The target, a helix-turn-helix type 11 domain-containing protein from Clostridiaceae (possibly a single domain of it): MSKIGISLKILNILLDENIHKTDEISEKVEIPKRIVRWYINGLLEAGMYIESFTGRYGGYVLKKEYCQNNVYKLLTSKSNIKNSAT

The starting binder, a 119-residue nanobody: EVQLVESGGGLVQPGRSLTLSCAASGFTVSNYKHGWYRQAPGKQRELVAAIGKRVTAYIDSVKGRFTISRDNAKNSIYLQMNSLRPEDTALYYCARFGPNGYYDDDAVWGQGTQVTVSS

Here is the predicted structure of the unmutated complex.
Amino acid sequence: MSKIGISLKILNILLDENIHKTDEISEKVEIPKRIVRWYINGLLEAGMYIESFTGRYGGYVLKKEYCQNNVYKLLTSKSNIKNSAT
Amino acid sequence: EVQLVESGGGLVQPGRSLTLSCAASGFTVSNYKHGWYRQAPGKQRELVAAIGKRVTAYIDSVKGRFTISRDNAKNSIYLQMNSLRPEDTALYYCARFGPNGYYDDDAVWGQGTQVTVSS
């Protein structure tokens, strides 16, 4: 699977805004746990807001509201929610 | 000395509520991320709720039923548990997350408080 394909699968897992453990993500997208962190960093660089909770039993949560405005529009309904300022 | 002390567990019927408390000493709770974990017999410890500086987060099975909160004046972390189910039965731990790094098992744990949900 391409790098863009893996990134989109991880994003899809995180879109429910629940905590997802690194092991869960690793299993679902079929990549090593260590590599999940690299893809999370890529999503962060793309303007997504993902909070990490470190440690053996930790995980990740995406918060759509805190994503950069252009990313926020892509993650939310396309109905008349316009780019209000700030 | 850094310590976390949980309280508020007990035996309750399904559908009832409990509030767990986690009193911190030796550090300021607002400077760290915290979580509530639970461990049922024979199972691995799992993170159920977490609180950072700007966000709270939950696993799917407790979302809408559990609420994590922080009271900076009391230096404490809370878990409000509503609509309790038998599968919520576990030993519940409060934790302070460690700093990010390669050796990030630096979480501080309390001793745990038992929650038992049974009719």

The site spanned the target strands carrying E51, F53 and V61, the loops around I19, Y49, T54 to Y57 and K63, and the helical Y66. The nanobody met it with all three CDRs and part of its framework. Numbering is sequential along each chain and follows no antibody scheme. All structures and effects on binding here are a prediction model's presumably reasonable guesses, and none was measured. Each variant was compared with the template it was made from, meaning the best design up to that point.

The first variant carried R54F in CDR2, where the arginine lay against target Y49 and hydrogen-bonded through its backbone to target Y66. The substitution was predicted to be strongly deleterious. The binder could no longer be placed with confidence, so there were no new contacts to interpret. A rigid ring may have fitted poorly where a flexible, polar chain could adapt.

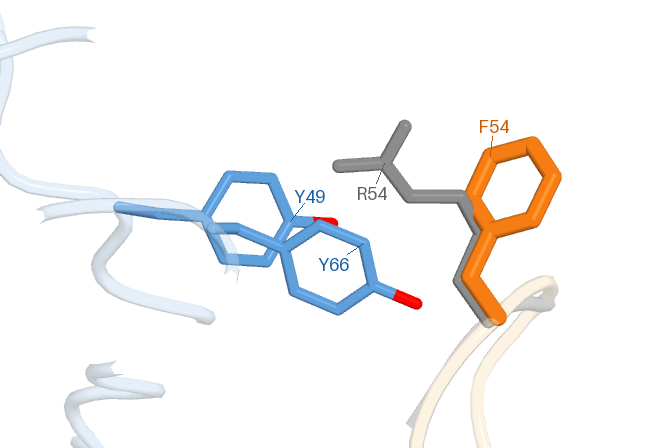
R54F beside target Y49 and Y66, with the old side chain in gray, the new one in orange and target residues in blue. Each close-up shows one of several predicted models, with close polar atoms joined by dashes; the discussion ignores those that don't recur across predictions.

R54Y replaced the same arginine, next to target Y49 and Y66, with tyrosine. This was predicted to be deleterious, and again no reliable pose emerged. A hydroxyl was apparently not enough to make a ring suitable here.

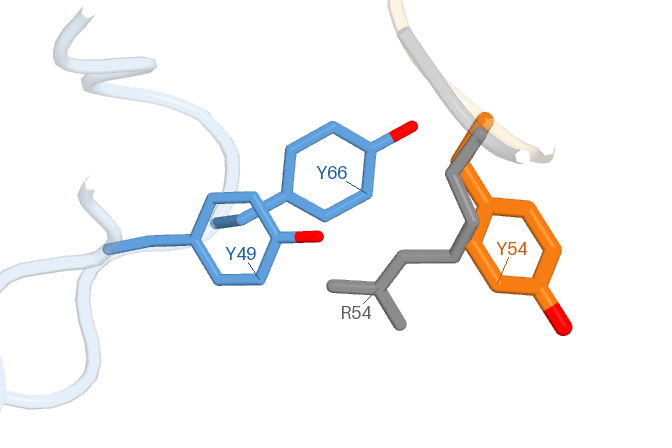
R54Y with target Y49 and Y66.

K33P changed a CDR1 lysine that formed a salt bridge with target E51, hydrogen-bonded to the backbone of target S52 and rested on target F53. The predicted effect was deleterious, and the binding geometry became uncertain. Proline removes both the charge and the backbone NH, so either lost contacts or a distorted backbone could have been responsible.

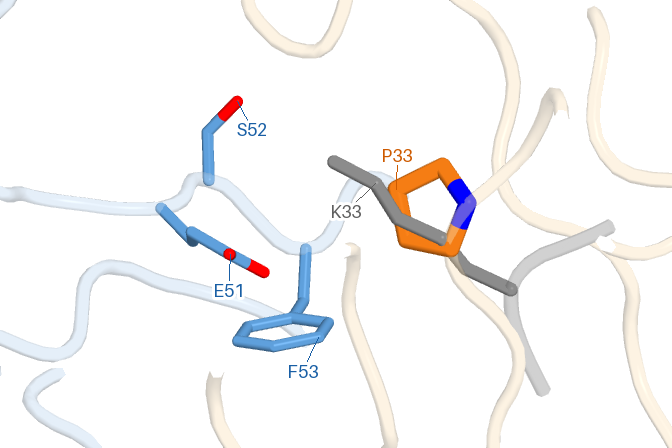
K33P with target E51, S52 and F53.

Y103N altered a CDR3 tyrosine that had no consistent contact with the target. It was predicted to be beneficial, and this variant became the template. The asparagine only grazed target T54 and G55, but contacts changed elsewhere. Binder E46 gained a salt bridge with target K21, binder L47 and I59 settled against target F53 and I19 respectively, and binder K33 lost its contacts. Removing the ring probably let the nanobody sit differently on the site.

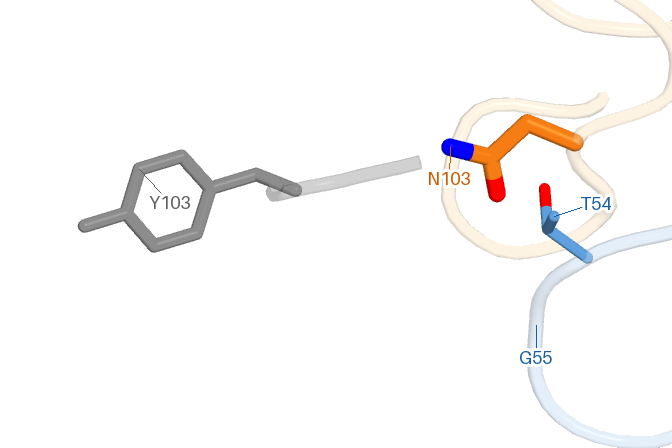
Y103N near target T54 and G55, with the old binder laid onto the new pose.

In CDR2, A57F enlarged an alanine that sat against target I19 and V61. The substitution was predicted to be strongly deleterious. The phenylalanine kept those neighbors and also reached target E51, F53 and K63, but binder R54 and V55 lost packing against target Y49, Y66 and K63. The ring likely wedged the adjoining part of CDR2 away, which shows how one residue can gain contacts at the interface's expense.

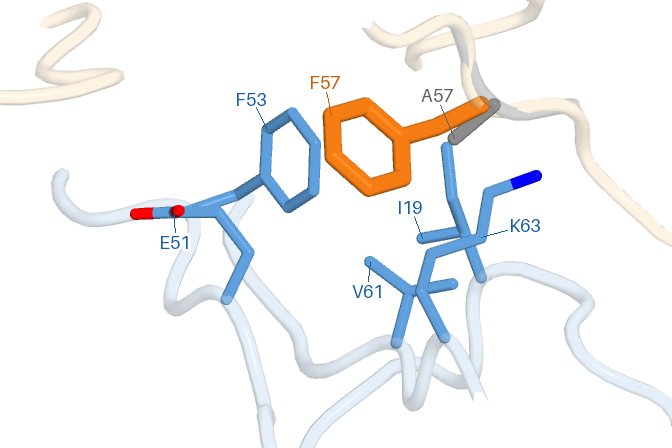
A57F among target I19, E51, F53, V61 and K63.

A57S added a hydroxyl to that same alanine beside target I19 and V61. The prediction was neutral, and the template kept alanine. Serine preserved the packing and hydrogen-bonded to target K63, while binder R54 lost its packing on target Y49 and its backbone bond to target Y66. A small residue seemed to fit, with gains and losses roughly cancelling.

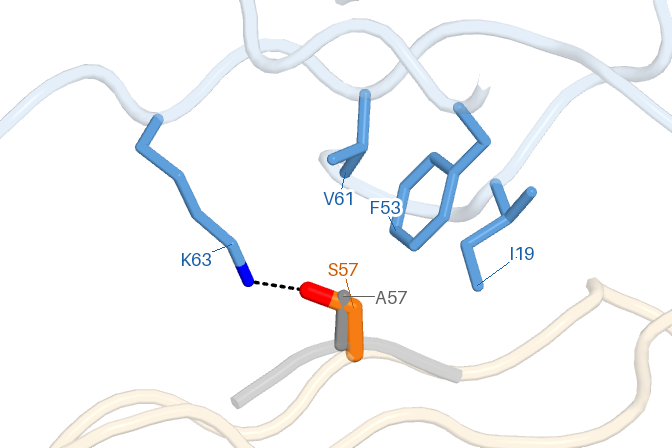
A57S with target I19, F53, V61 and K63.

Y102G/A107D changed two CDR3 residues. In the template, the tyrosine lay on target E51 and F53 and shared a backbone hydrogen bond with target T54, whereas the alanine had no lasting contact. The pair was predicted to be deleterious. Both new residues only brushed the target, and the pose shifted, restoring binder K33's contacts but breaking binder D104's bonds to target T54 and Y57. Losing the ring was a plausible cause, although neither substitution was tested alone.

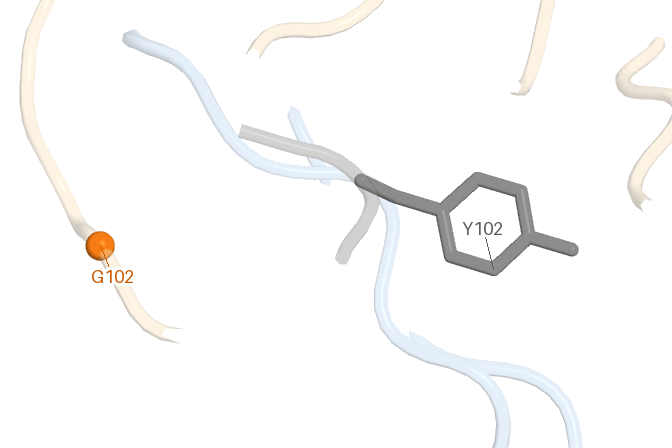
Y102G, with the old binder laid onto the new pose and no target residue near enough to draw.

N103S exchanged the asparagine that skimmed target T54 and G55 for serine. It was predicted to be neutral and was not carried forward. The serine hydrogen-bonded to target T54, suggesting that being small and polar mattered more here than any particular bond.

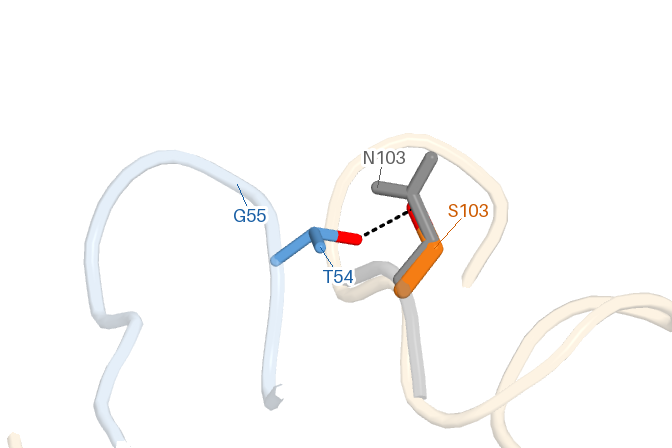
N103S beside target T54 and G55.

T56I/I59A replaced a CDR2 threonine whose backbone bonded to target K63 and an isoleucine that leaned on target I19. Together they were predicted to be neutral, leaving the template unchanged. Binder I56 kept the backbone bond, which needs no particular side chain, while A59 scarcely reached target N18 and I19. Binder V55 lost its packing on target K63, but new packing of binder N103 on target T54 may have compensated.

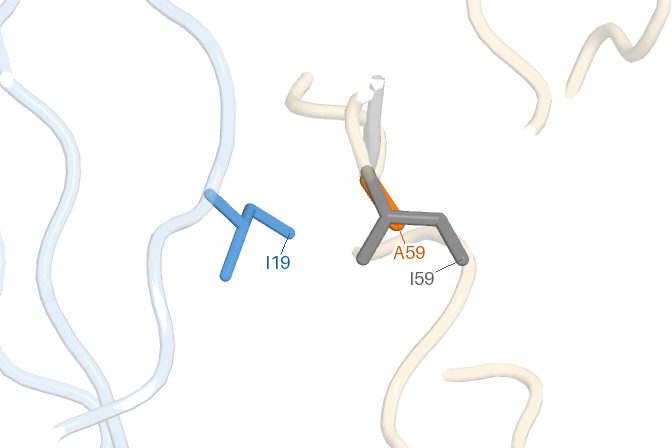
I59A next to target I19.

K53N/T56P combined a change at a CDR2 lysine lacking any stable contact with another at the threonine bonded to target K63. This variant was predicted to be beneficial and became the template. Neither new residue held a steady contact. Instead, the backbone of binder V55 took over the bond to target K63, and binder R54 traded its backbone bond to target Y66 for a hydrogen bond to target Y49. Proline may have stiffened the loop in a useful shape, but its share could not be separated from the asparagine's.

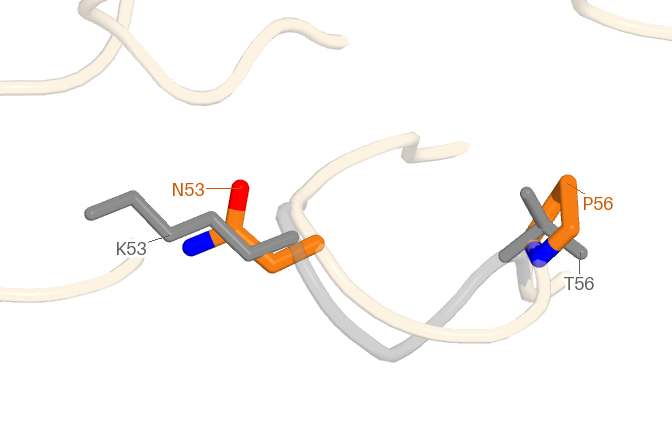
T56P and K53N, with no target residue near enough to draw.

V55Y/N103Y replaced the valine that packed against and bonded to target K63, along with the asparagine near target T54 and G55. The predicted effect was strongly deleterious. Binder Y55 lay against target K63 and Y66, and Y103 against target R56. The pose shifted, separating binder Q44 from target Y57 and binder Y102 from target E51. Bulk at position 103 was a likely contributor, given the earlier result there, while the role of Y55 remained unresolved.

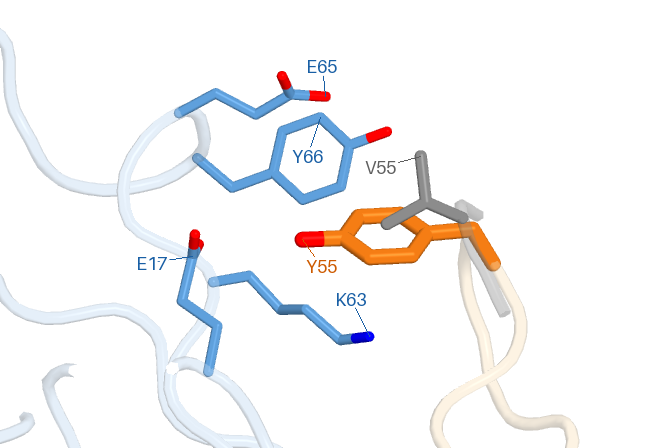
V55Y with target E17, K63, E65 and Y66.

R54T shortened the CDR2 arginine, which now hydrogen-bonded to target Y49 and lay against both it and target Y66. The substitution was predicted to be beneficial and joined the template. Threonine still packed against both tyrosines and formed hydrogen bonds to target E51 and K63. Its compact, polar side chain probably suited this mixed aromatic and charged patch, and it also removed a positive charge near the target lysine.

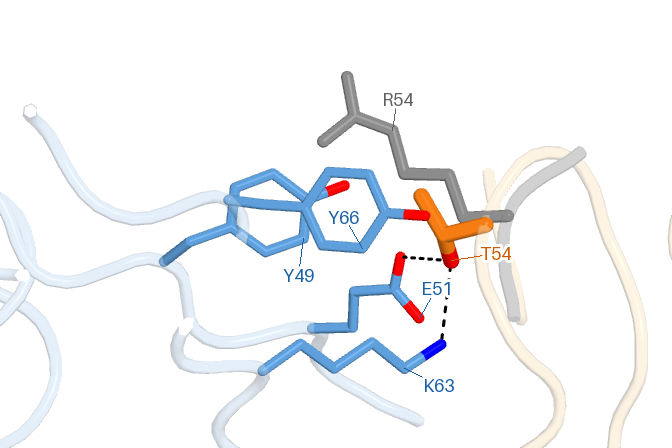
R54T among target Y49, E51, K63 and Y66.

N103D put a negative charge on the residue that lightly touched target T54 and G55. The prediction was neutral, so asparagine stayed. Like serine, aspartate hydrogen-bonded to target T54, consistent with a position that accepted several small polar residues.

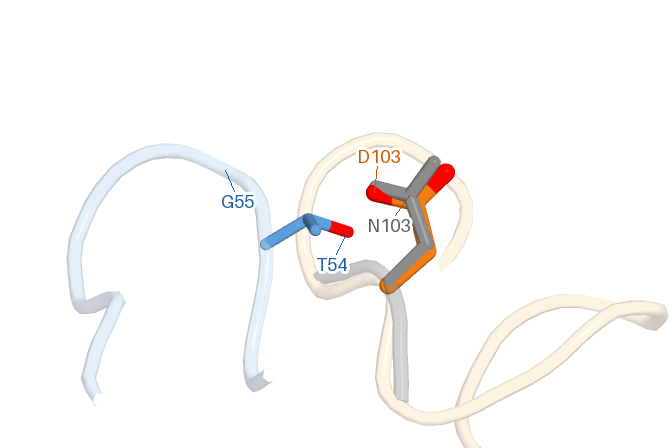
N103D beside target T54 and G55.

T54Y/D105Q changed the binder threonine that engaged target Y49, E51, K63 and Y66, plus a CDR3 aspartate at the fringe of target G55 and R56. The combination was predicted to be strongly deleterious. The glutamine packed against target G55. The new tyrosine still met both target tyrosines but lacked the bonds to E51 and K63, and binder V55 lost a backbone bond to target Y66. This matched the earlier trouble with rings at position 54, though D105Q may also have contributed.

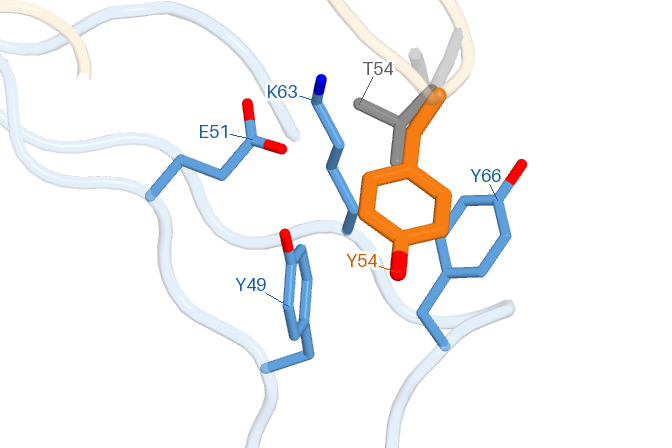
T54Y with target Y49, E51, K63 and Y66.

Y58V replaced a CDR2 tyrosine whose main chain hydrogen-bonded to that of target I19. It was predicted to be strongly deleterious. The bond survived, although binder A57 lost contact with target V61. That small change hardly explained the outcome; perhaps the tyrosine supported the binder's own local structure.

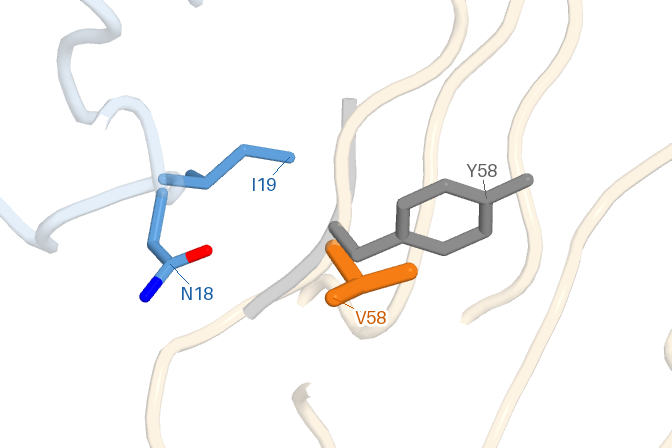
Y58V near target N18 and I19.

D104Q altered a CDR3 aspartate that paired backbone to backbone with target T54, lay against target G55 and R56, and hydrogen-bonded to the main chain of target R56 and Y57. A strongly deleterious effect was predicted. Glutamine kept the pairing, added a bond to target T54 and touched target G55 and Y57, but lost the bonds to R56 and Y57. A short carboxylate is well suited to capping a loop's backbone NH groups, and the longer, neutral amide probably could not do the same.

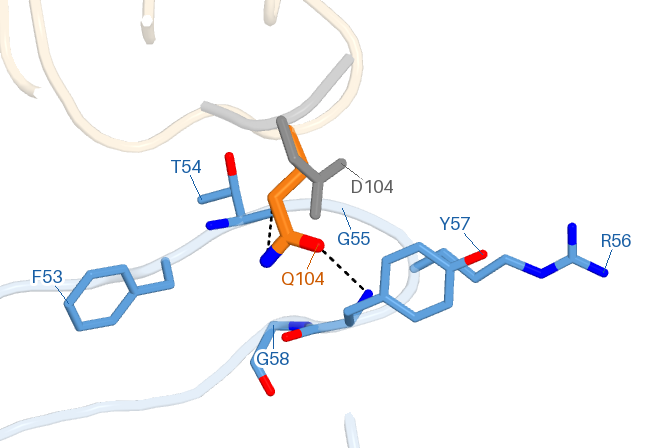
D104Q along target residues F53 to G58.

N103Y, now on its own, restored tyrosine in place of the asparagine bordering target T54 and G55. It was predicted to be strongly deleterious. The tyrosine made only glancing contact with target T54, and the pose moved. Binder K33 and N53 engaged target E51, while binder Y102 left target E51 and F53 and binder V55 lost its bond to target Y66. This supported the idea that a ring here pushed the nanobody into a less favorable orientation.

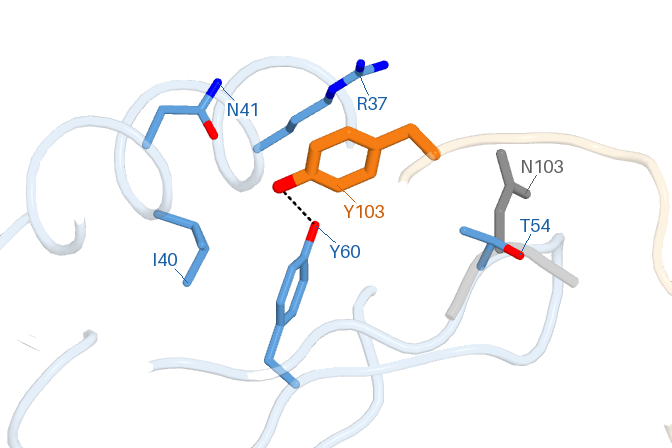
N103Y with target R37, I40, N41, T54 and Y60, the old binder laid onto the new pose.

Y58W placed a larger ring on the residue whose backbone paired with target I19. The substitution was predicted to be strongly deleterious. The pairing persisted, and binder K63 lost its hydrogen bond to target N18. The contacts again explained little, but with both valine and tryptophan disfavored, tyrosine's particular shape seemed to matter.

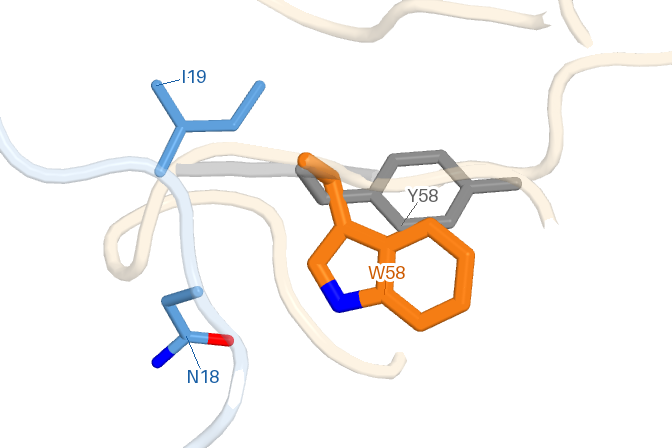
Y58W near target N18 and I19.

A50G removed a CDR2 methyl group that rested on target F53. The predicted effect was strongly deleterious. Glycine hardly reached target I19 and F53, and added contacts from binder N103 and D104 did not make up for it. The substitution probably left a gap against the target ring, and it may also have loosened the binder's backbone.

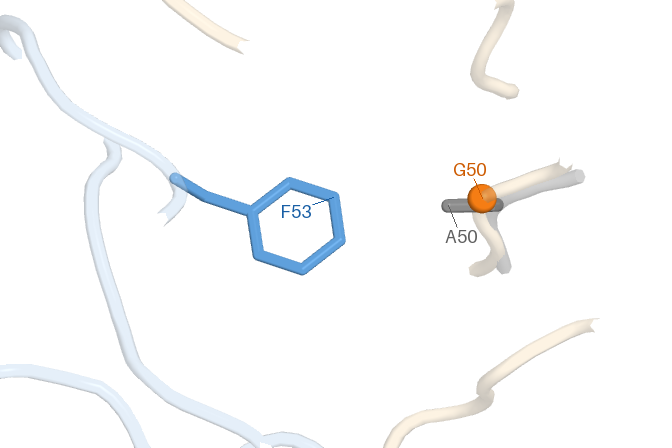
A50G beside target F53.

The best design overall carried K53N/R54T/T56P/Y103N. Together these were predicted to be strongly beneficial relative to the start, with a confidently modelled interface.

Its sequence: EVQLVESGGGLVQPGRSLTLSCAASGFTVSNYKHGWYRQAPGKQRELVAAIGNTVPAYIDSVKGRFTISRDNAKNSIYLQMNSLRPEDTALYYCARFGPNGYNDDDAVWGQGTQVTVSS

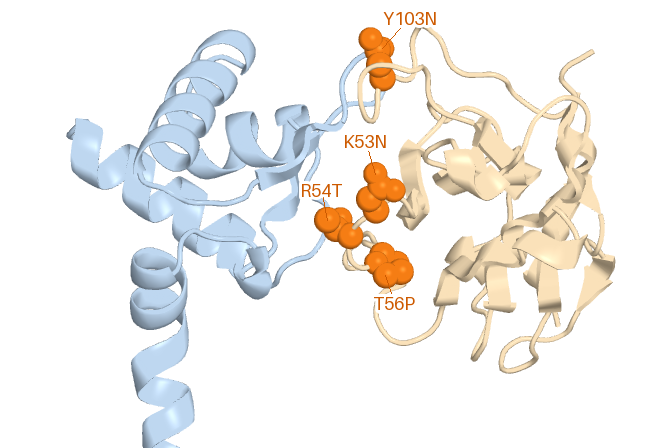
The whole final complex, with the target in pale blue, the binder in pale orange and the side chains that differ from the start as orange spheres.

Overall, the predictions favored a binder that covered target I19, F53 and V61 closely, using L47 and small side chains at positions 50 and 57: alanine at the former, alanine or serine at the latter. Beside them, binder position 58 paired with the backbone of target I19 and did best as tyrosine. At binder position 54, a short, hydrogen-bonding threonine suited target Y49, E51, K63 and Y66, in a loop that also carried N53 and P56.

In CDR3, the favored design laid Y102 over target E51 and F53, kept a small polar residue at 103, and used D104 to hold the backbone of the target's T54 to Y57 loop. Framework residues Y37, Q44, R45 and W109 surrounded target Y57, and binder E46 paired with target K21, though none of these was varied. On the binder, the predictions argued against aromatic rings at 54, 57 and 103, proline at 33, glycine at 50, valine or tryptophan at 58, and glutamine at 104.